Nanobody design against a DUF4178 domain-containing protein

The target is a DUF4178 domain-containing protein from Thermodesulfobacteriota: MNSGAAPQSRRVQMGFFDIFKGGDKKTDQGPDVTGGLTLAKLQPGWMVDYDLKTWEVKAHHTYDWSEGDLTHEWQLVSGDAIIYLELEHDDVDDWSLNSLIDFSRLGQGVKTAIQQTGDPPKTIVLDGVTYYMEEMAGGSFLKNTQGPGQNLLRWSYEDDDGEKYLTIEQWGEDEFQAYLGFFVEEYQFTDILPAA

The starting nanobody, numbered sequentially along the chain: QVQLVESGGGLVQAGGSLTLSCVASGRTYSIIANGWFRQAPGKEREFVAAIPIISRKTNYADSVKGRFTISRDDAKNTVYLQMNSLKPEETAVYYCAALDARRRRRGSKLEVYWGQGTQVTVSS

Modelled complex:
Amino acid sequence: MNSGAAPQSRRVQMGFFDIFKGGDKKTDQGPDVTGGLTLAKLQPGWMVDYDLKTWEVKAHHTYDWSEGDLTHEWQLVSGDAIIYLELEHDDVDDWSLNSLIDFSRLGQGVKTAIQQTGDPPKTIVLDGVTYYMEEMAGGSFLKNTQGPGQNLLRWSYEDDDGEKYLTIEQWGEDEFQAYLGFFVEEYQFTDILPAA
Amino acid sequence: QVQLVESGGGLVQAGGSLTLSCVASGRTYSIIANGWFRQAPGKEREFVAAIPIISRKTNYADSVKGRFTISRDDAKNTVYLQMNSLKPEETAVYYCAALDARRRRRGSKLEVYWGQGTQVTVSS
């Protein structure tokens, strides 16, 4: 039972709080080598373990979607593999891992539709999965989380289950990128090692 | 908020030219397109021209193609409408528009911001 949002009513003769306090008075277990180091604190040069690999953080970028709405992006590298870890704040923190894919895999006409009408298709089929558009936004990309920013358009798609993402970005008249991604949980990243 | 201020309207002879300008201020980096619309007395507002910020592929109403040109100066946050070979039927209030696309908690918020309009009168 995660997050006990259970309703409660209480009358206390002695410390109600003692029994119920933060529902979860727990003695901290021995030293937590990762205590105080959270995934959101990753910085270039740091290392982190995920999916049986150790990844080096090569960059930390920010997308600014206005009104305090930010997406953080960390480029992670292990050998020849490159993935992009993103953090978005919504009702809760949403983590995703994203990989660059060849834009042509989205099919003929997606680029043309954007160029001619300003919008990509409402649905896109990739590798037998149907993705539905959920979001469109204009924003500013801040390289190394510093200005000045570079404008882009982003369209975000999800599959039926809301577990896979397809992201399309336009950076110029003829400059497009696409990413295929999925949700991850923060606990799946372990052994965060700050740079020396 | 985004604010749009038009200028450059006025009286011109048929066959003449005018350049309209629209300066945007405020939070402008979520603006994804600029456009011009016009409204003649007793008619509904109609589309004239649009320019997407990133793609820059301009789009025009058929009635103005070849005579009107929309352009944008990104550094000044200003969009222009060059109107040539003007006809009396193009007398109208011309409105600058900006399409804003911001993320929201549950999807996108698409909102159009309008200027106050500038009168263009083409006399015969």
């Amino acid at each position: 039972m995660n997050s006990g949002a259970a309703p409660q009513s209480r009358r206390v003769q002695m410390g109600f709080f003692d029994i119920f306090k933060g529902g979860d008075k727990k003695t901290d277990q021995g030293p937590d080598v990762t205590g105080g180091l959270t995934l959101a604190k990753l910085q270039p040069g740091w290392m982190v373990d995920y999916d049986l690999k150790t990844w080096e953080v090569k960059a930390h970028h920010t997308y600014d979607w206005s009104e305090g709405d930010l997406t953080h992006e960390w480029q992670l590298v292990s050998g020849d593999a490159i993935i992009y870890l993103e953090l978005e704040h919504d009702d809760v923190d949403d983590w995703s891992l994203n990989s660059l894919i060849d834009f042509s895999r989205l099919g003929q006409g997606v680029k043309t539709a954007i160029q001619q009408t300003g919008d990509p298709p409402k649905t896109i089929v990739l590798d037998g999965v149907t993705y539905y558009m959920e979001e469109m936004a204009g924003g500013s990309f801040l390289k190394n989380t510093q200005g000045p920013g570079q404008n882009l358009l982003r369209w975000s798609y999800e599959d039926d289950d809301g577990e896979k993402y397809l992201t399309i970005e336009q950076w110029g008249e003829d400059e497009f990128q696409a990413y295929l991604g999925f949700f991850v949980e923060e606990y799946q990243f372990t052994d965060i090692l700050p740079a020396a | 908020q985004v604010q749009l201020v038009e200028s450059g309207g006025g009286l011109v002879q048929a066959g003449g030219s005018l350049t309209l300008s629209c300066v945007a201020s405020g939070r402008t980096y979520s603006i994804i397109a600029n456009g011009w619309f016009r409204q003649a007395p007793g008619k509904e507002r109609e589309f004239v021209a649009a320019i997407p910020i990133i793609s820059r592929k301009t789009n025009y109403a058929d009635s103005v193609k070849g005579r009107f040109t929309i352009s944008r100066d990104d550094a000044k946050n200003t969009v222009y409408l060059q109107m040539n070979s003007l006809k009396p039927e193009e007398t109208a209030v011309y409105y600058c528009a900006a399409l804003d696309a911001r993320r929201r908690r549950r999807g996108s918020k698409l909102e159009v911001y309008w200027g106050q309009g500038t009168q263009v009168t083409v006399s015969s």

All structures and binding outcomes here are computational predictions, not measurements.

The first candidate carries I32M, G107N and S108L, and is predicted to destabilize the complex. In the starting design, the nanobody's Ile32 in CDR1 rests against the target's Met136 and Leu153. In CDR3, Gly107 grazes Glu135, and Ser108 donates a hydrogen bond to the backbone of Met136. Leucine has no hydroxyl to make that bond, which may be part of the cost, but the candidate has no reliable bound structure to inspect. The starting design remains the parent sequence, the best so far and the basis for further mutations.

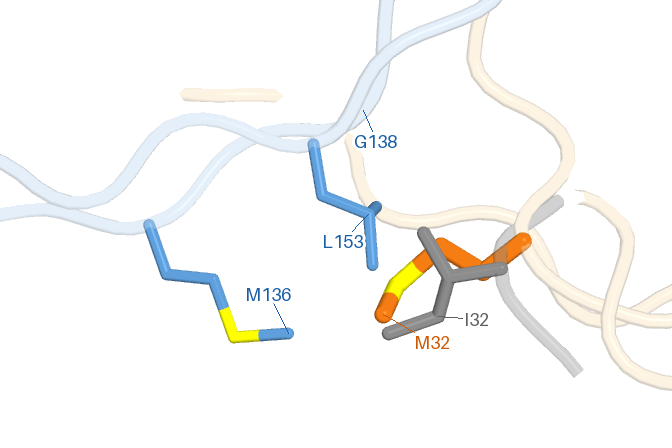
I32M beside target Met136, Gly138 and Leu153, with the old side chain in gray, the new one in orange and target residues in blue. Throughout, dashed lines are the polar contacts of just the one model drawn; the text goes by what most predictions agree on, which may be fewer bonds.

With R102P, R103G and R105I in CDR3, predicted binding is reduced. All three arginines face acidic target residues: Arg102 pairs with Glu67, Arg105 with Asp91, and Arg103 with Asp69, Glu88 and Glu135. Arg103 also lies against Trp65 and hydrogen-bonds to Thr71. No dependable docking emerges, plausibly because the loop has lost the positive charges that complement this surface. The arginines are retained.

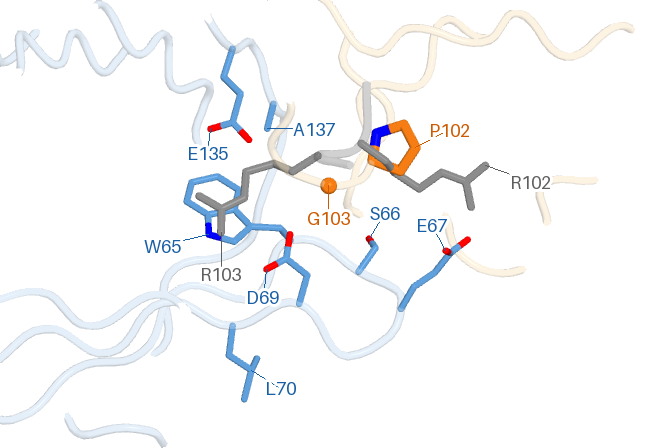
R103G and R102P overlaid on the parent's pose, near target Trp65, Glu67, Asp69 and Glu135.

Combining R27N in CDR1 with S55L in CDR2 leaves predicted binding essentially unchanged. Asn27 touches the target's Glu67 as the arginine did, while Leu55 reaches Gln115 in place of serine's faint contacts with Gln170 and Glu173. The nanobody shifts, gaining backbone hydrogen bonds from its Tyr29 and Ser30 to the target's Ser66 and from Tyr29 to Gly139, but its Ile54 leaves Trp171. The new contacts bring no net benefit, and the parent sequence stands.

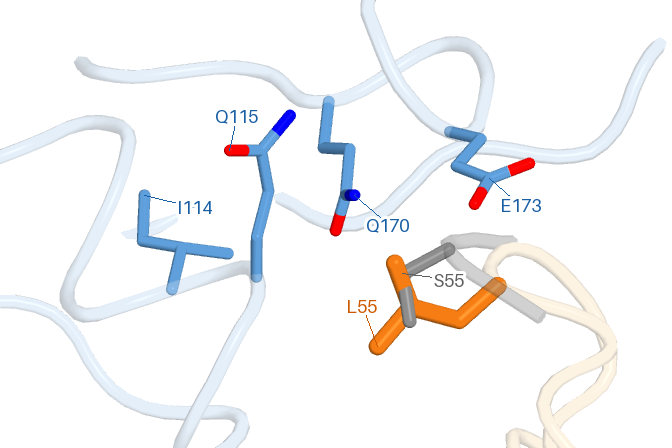
S55L with target Ile114, Gln115, Gln170 and Glu173.

The set S30G, R102F and R104D is expected to reduce affinity. The nanobody's Ser30 only brushes the target's Ser66 and Gly138, and its Arg104 only brushes Glu135, whereas Arg102 forms a salt bridge with Glu67. Phenylalanine cannot supply that charge, making R102F a reasonable suspect, although the bound arrangement is too uncertain to check. None of the three is adopted.

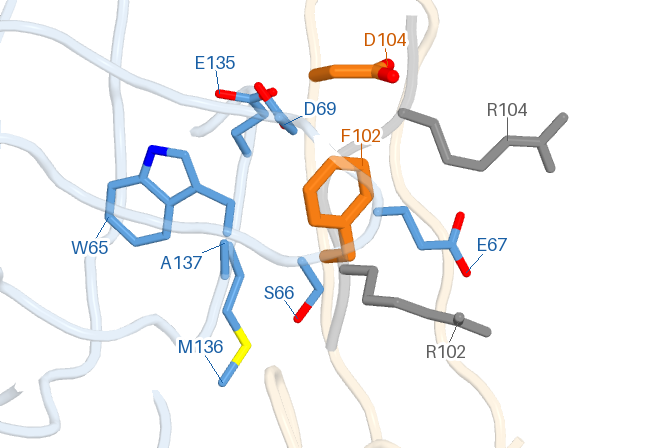
R102F and R104D superimposed on the parent's pose, near target Ser66, Glu67 and Glu135.

Predicted binding falls with S30R, K57Y and R103I. Arginine adds bulk at a lightly contacting CDR1 position, and tyrosine replaces the CDR2 lysine that lies against the target's Gln115. Isoleucine at 103 is short and nonpolar, a poor chemical match for Asp69, Glu88 and Glu135. That mismatch could explain the result, but the model cannot place this candidate with confidence, and it is set aside.

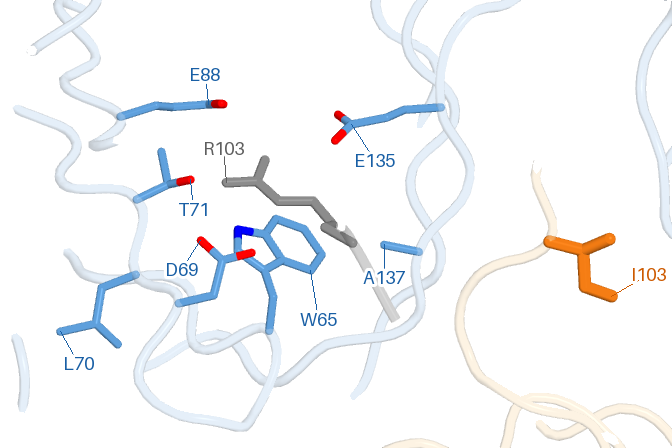
R103I overlaid on the parent's pose, among target Trp65, Asp69, Thr71, Glu88 and Glu135.

Two CDR1 mutations, Y29Q and I32V, are predicted to stabilize the complex. Gln29 keeps the hydrogen bond that tyrosine made to the target's Asp64, touches Ser140 in place of Ser66, and forms a main-chain hydrogen bond with Gly139. The smaller Val32 gives up Met136 but stays on Leu153. The nanobody repositions, and its Arg106 finds a salt bridge with Glu158. Slimmer side chains may let CDR1 settle better against these target strands, though their separate effects are unknown. This candidate becomes the parent sequence.

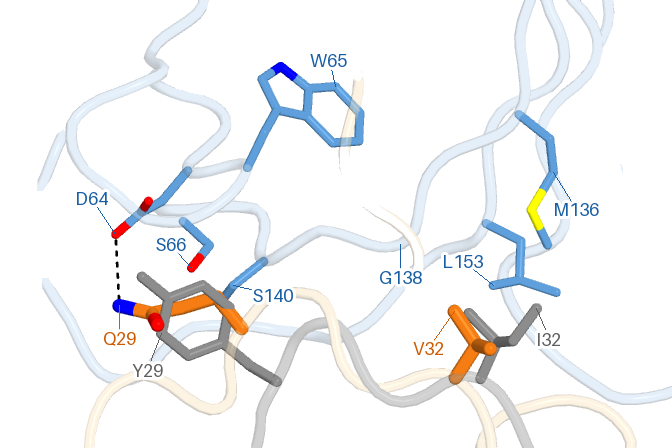
Y29Q and I32V with target Asp64, Ser66, Met136, Ser140 and Leu153.

When S30N and S108R are added, predicted binding is reduced. Ser30 sits at the fringe of the target's Trp65, Ser66, Gly138 and Gly139, while Ser108 still bonds to the Met136 backbone. A long arginine probably cannot reproduce serine's short-range geometry, even with acidic residues nearby. No trustworthy complex is obtained to confirm this, and both serines stay.

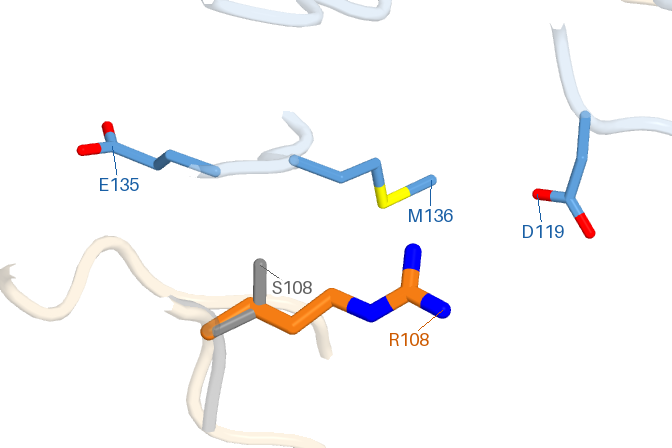
S108R superimposed on the parent's pose, near target Asp119, Glu135 and Met136.

Together, K57D, R106H and S108K are expected to reduce affinity sharply. The candidate reverses the charge at 57, now only loosely beside the target's Gln115 and Gln116, removes the arginine paired with Glu158, and again replaces the serine bonded to Met136. Any of these could contribute, and without a credible docked structure they cannot be told apart. The parent sequence is kept.

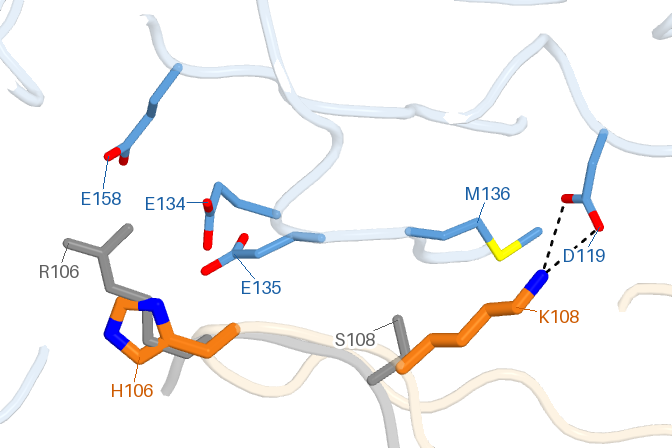
S108K and R106H near target Asp119, Glu135, Met136 and Glu158.

With P52R and K57V in CDR2 and V112K in CDR3, predicted binding is greatly improved. Pro52 had no lasting contact, but Arg52 forms a salt bridge with the target's Asp119 and a hydrogen bond to the Gly118 backbone. Val57 fits along Gln115, Gln116, Thr117 and Gly118, at the end of a helix that lysine scarcely reached. Position 112 stays clear of the target. Elsewhere, the nanobody's Arg56 pairs with Glu173 and its Arg102 meets Ser66, while Gln29 loses Ser140 and Ile54 loses Asn151 and Trp171. The gain most plausibly comes from CDR2 engaging the helix end and the loop after it through both shape and charge. All three mutations enter the parent sequence.

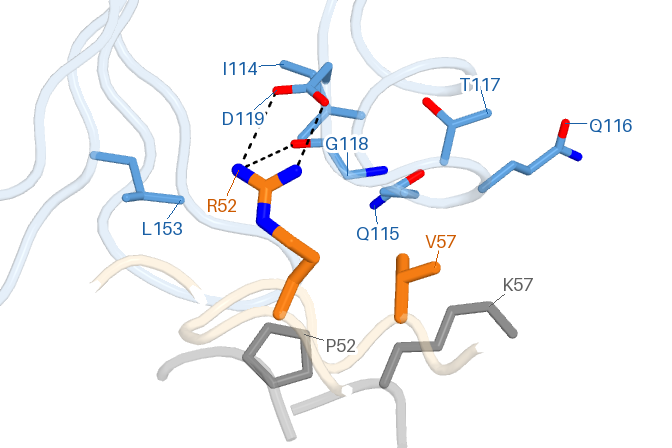
K57V and P52R with the target stretch from Ile114 to Asp119, and Leu153.

The pair R56G and R103G is predicted to destabilize the complex. Gly56 no longer reaches the target's Glu173. Gly103 forfeits the salt bridges with Asp69 and Glu88, the hydrogen bond to Thr71 and the packing against Trp65. The nanobody moves, and its Arg105 takes up Glu88 and bonds to Ser96, which may offer partial compensation. Arg103 does sit near the target's positively charged Arg154, but relieving that repulsion apparently does not offset the losses. The candidate is dropped.

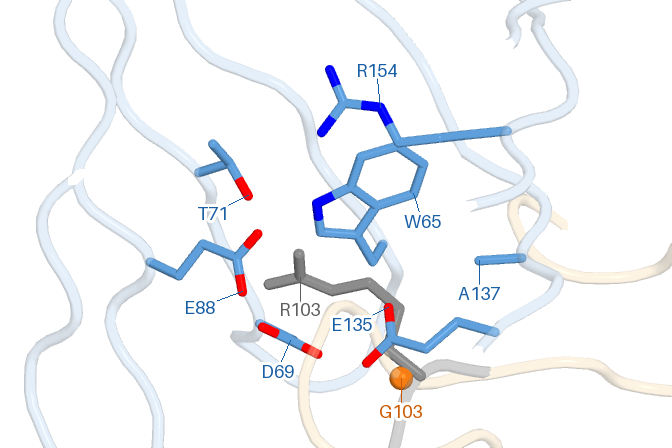
R103G with target Trp65, Asp69, Thr71, Glu88, Glu135 and Arg154.

Introducing V57L and S108F is expected to reduce affinity substantially. Leu57 touches the target's Gln115 and Thr117 but loses Gln116 and Gly118, and Phe108 leans on Met136 without bonding to its backbone. In the shifted complex, the nanobody's Ile54 recovers Asn151 and Trp171, but its Arg56 loses the Glu173 salt bridge and Arg103 comes away from Glu135. The larger side chains seem to displace a close fit, so Val57 and Ser108 remain.

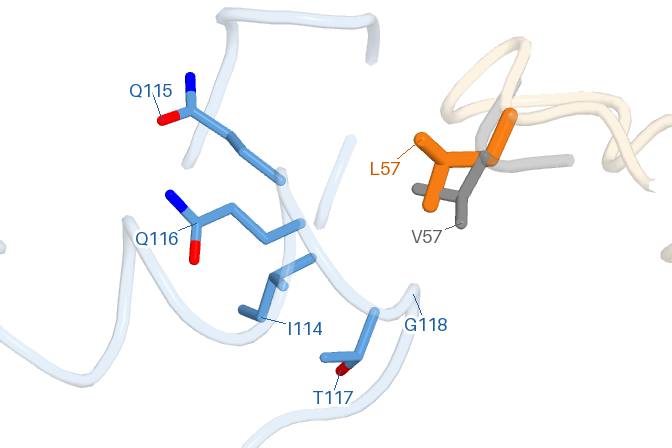
V57L against target Ile114, Gln115, Gln116, Thr117 and Gly118.

Predicted binding declines with A101G, R103G and R105P in CDR3. Gly101 keeps the main-chain hydrogen bond to the target's Gly138 but loses alanine's contact with Met136. Gly103 exchanges the arginine's network for a main-chain bond to Met136, and Pro105 touches Glu134 instead of pairing with Asp90 and Asp91. The nanobody's Arg102 picks up Trp65 and Asp69, while CDR1 loses its contacts with Glu67 and Gly139. The rearrangement appears not to replace the missing charges, and the parent sequence holds.

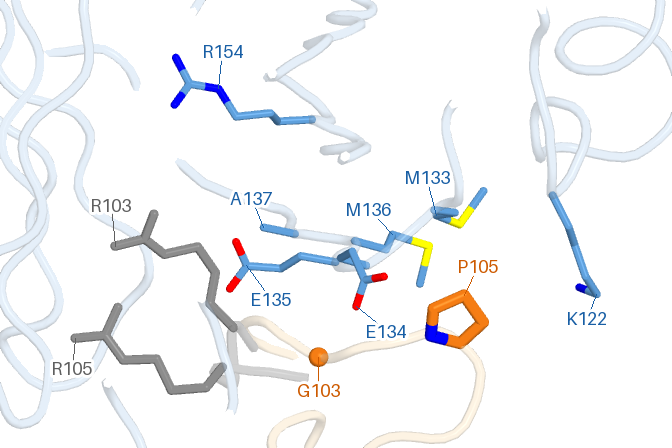
R103G and R105P near target Glu134, Glu135, Met136, Ala137 and Arg154.

For I53V with R105L, the prediction is a strongly destabilized complex. Shortening Ile53 in CDR2 breaks its hydrophobic contact with the target's Leu153. Leu105 lies against Asp90 but cannot form the salt bridges to Asp90 and Asp91. As the nanobody shifts, its Arg27 leaves Glu67 and its Arg56 loses the pairing with Glu173. Each mutation removes a well-matched interaction, so both may matter, and neither is carried forward.

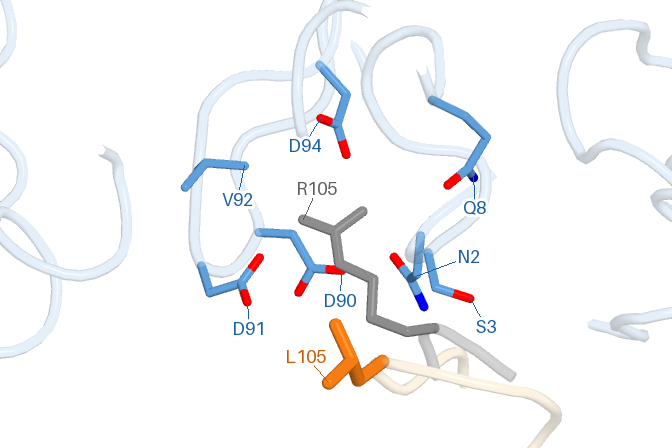
R105L near target Asp90, Asp91, Val92 and Asp94.

R56Y in CDR2 and R104D in CDR3 are expected to enhance affinity. Tyr56 stays against the target's Glu173 without a salt bridge, and the nanobody's Ile54 regains Asn151. Asp104 makes no persistent contact, where arginine had only skimmed Glu135. The contacts do not fully explain the gain, but they suggest that packing can stand in for charge at 56. R104D also appeared in an earlier unfavorable candidate, which adds to the suspicion that its companions were responsible there. Both mutations join the parent sequence.

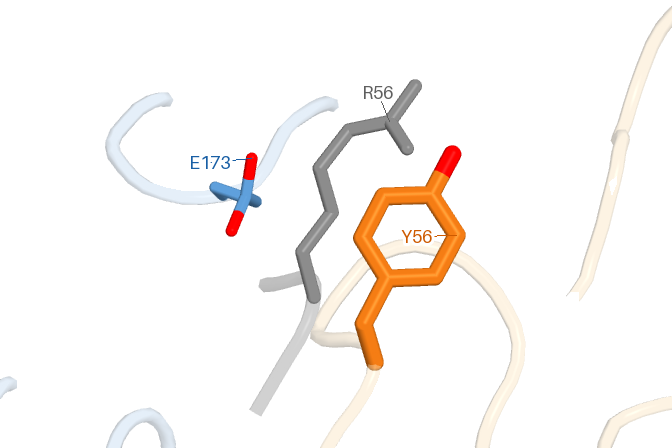
R56Y beside target Glu173.

A candidate with D100V and R103G shows reduced predicted binding. CDR3 position 100 has no sustained target contact as either residue. Gly103 again gives up the interactions with the target's Trp65, Asp69, Thr71 and Glu88, leaving only glancing contacts. The nanobody's Ile54 also loses Asn151, and its Arg102 loses Ser66. The result fits a preference for arginine at 103, and the parent sequence is unchanged.

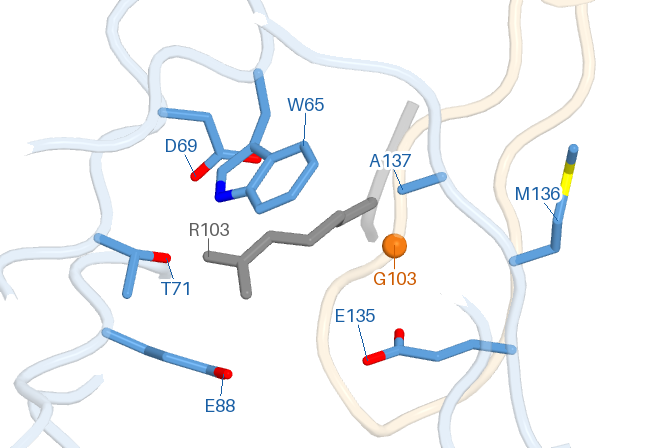
R103G with target Trp65, Asp69, Thr71, Glu88, Glu135 and Met136.

Pairing D100V with A101G is predicted to destabilize the complex markedly. Val100 stays off the target, and Gly101 preserves the main-chain bond to Gly138. The nanobody's Ile54 and Arg102 lose Asn151 and Ser66 respectively, while its Arg103 gains a salt bridge with Glu135. These modest changes do not account for so large a drop. One possibility is that Asp100 and Ala101 help hold CDR3 in shape, and both are kept.

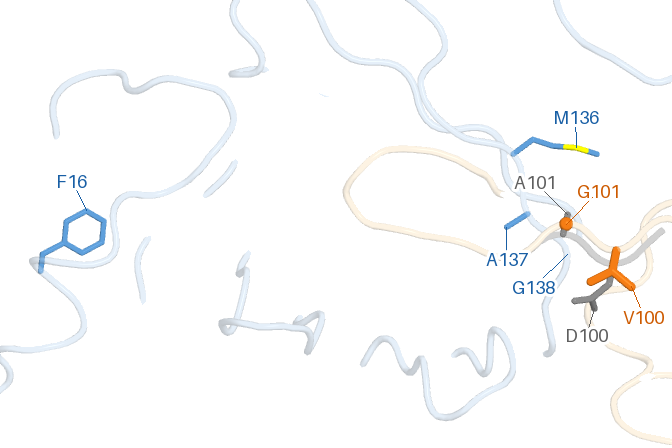
A101G and D100V near target Phe16, Met136, Ala137 and Gly138.

With R102P and R105I, expected affinity is much reduced. Arg102 had rested on the target's Ser66 and Glu67, and Arg105 had paired with Asp91. Neither replacement maintains a target contact, and the nanobody shifts. Proline may also distort the loop. Since Arg103 is still present, it seems unable to hold this acidic surface alone. The candidate is not taken forward.

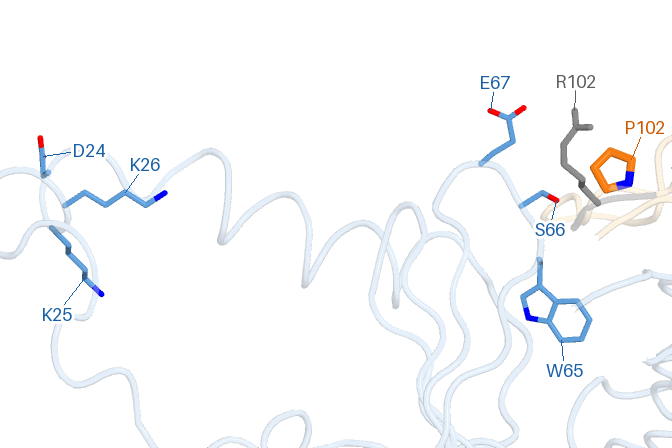
R102P near target Trp65, Ser66 and Glu67.

T58N in CDR2 and K112F in CDR3 leave predicted binding about the same. Neither position holds a stable contact with the target before or after mutation. The tolerance of such different side chains at 112 supports the inference that the earlier large gain came from P52R and K57V rather than V112K. The parent sequence stays.

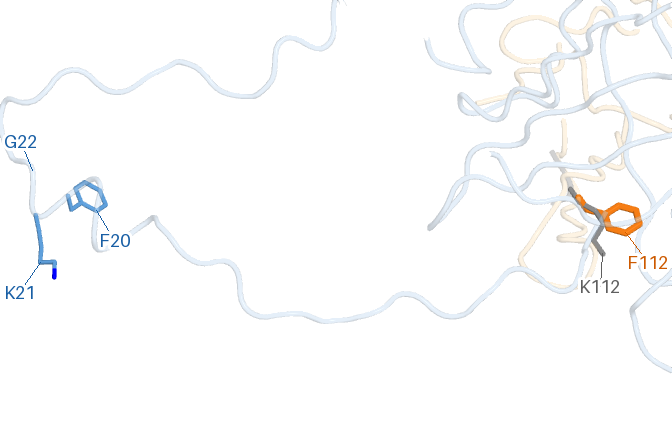
K112F with target Phe20, Lys21 and Gly22.

The best design overall carries Y29Q, I32V, P52R, R56Y, K57V, R104D and V112K. Its modelled interface is confident, and its predicted binding is far better than that of the starting nanobody: QVQLVESGGGLVQAGGSLTLSCVASGRTQSIVANGWFRQAPGKEREFVAAIRIISYVTNYADSVKGRFTISRDDAKNTVYLQMNSLKPEETAVYYCAALDARRDRRGSKLEKYWGQGTQVTVSS

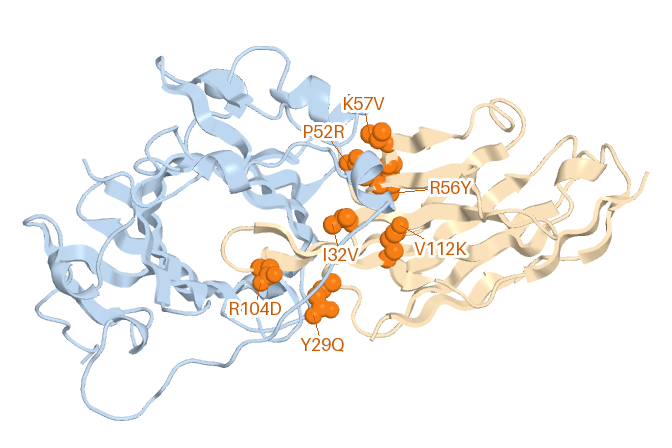
The whole final complex, with the target in pale blue, the nanobody in pale orange and side chains that differ from the start as orange spheres.

Because mutations were always tested in groups, preferences at single positions are inferences. In CDR3, the predictions favor arginines aimed at the target's acidic residues: Arg103 among Asp69, Glu88, Thr71 and Trp65, Arg102 along Ser66 and Glu67, and Arg105 at Asp91. They also favor Ala101 and a small, hydroxyl-bearing Ser108, which bond to the backbone of Gly138 and Met136 respectively.

In CDR2, the favored arrangement is a long, positive side chain at 52 for the target's Asp119 and Gly118, a compact valine at 57 against the helix end, and tyrosine at 56 on Glu173. Hydrophobic Ile53 and Ile54 cover Leu153, with Ile54 extending to Asn151, Leu152, Gln170 and Gly172. In CDR1, the predictions favor a slim hydrogen-bonding residue at 29 for Asp64 and valine at 32 on Leu153, while Arg27 pairs with Glu67 in the final model. Positions 58 and 112 appear tolerant.

The changes to avoid, on these predictions, are removing the arginines at 102, 103 or 105, enlarging Ser108 or Val57, shortening Ile53, and altering Asp100 and Ala101, even though Asp100 has no regular contact with the target.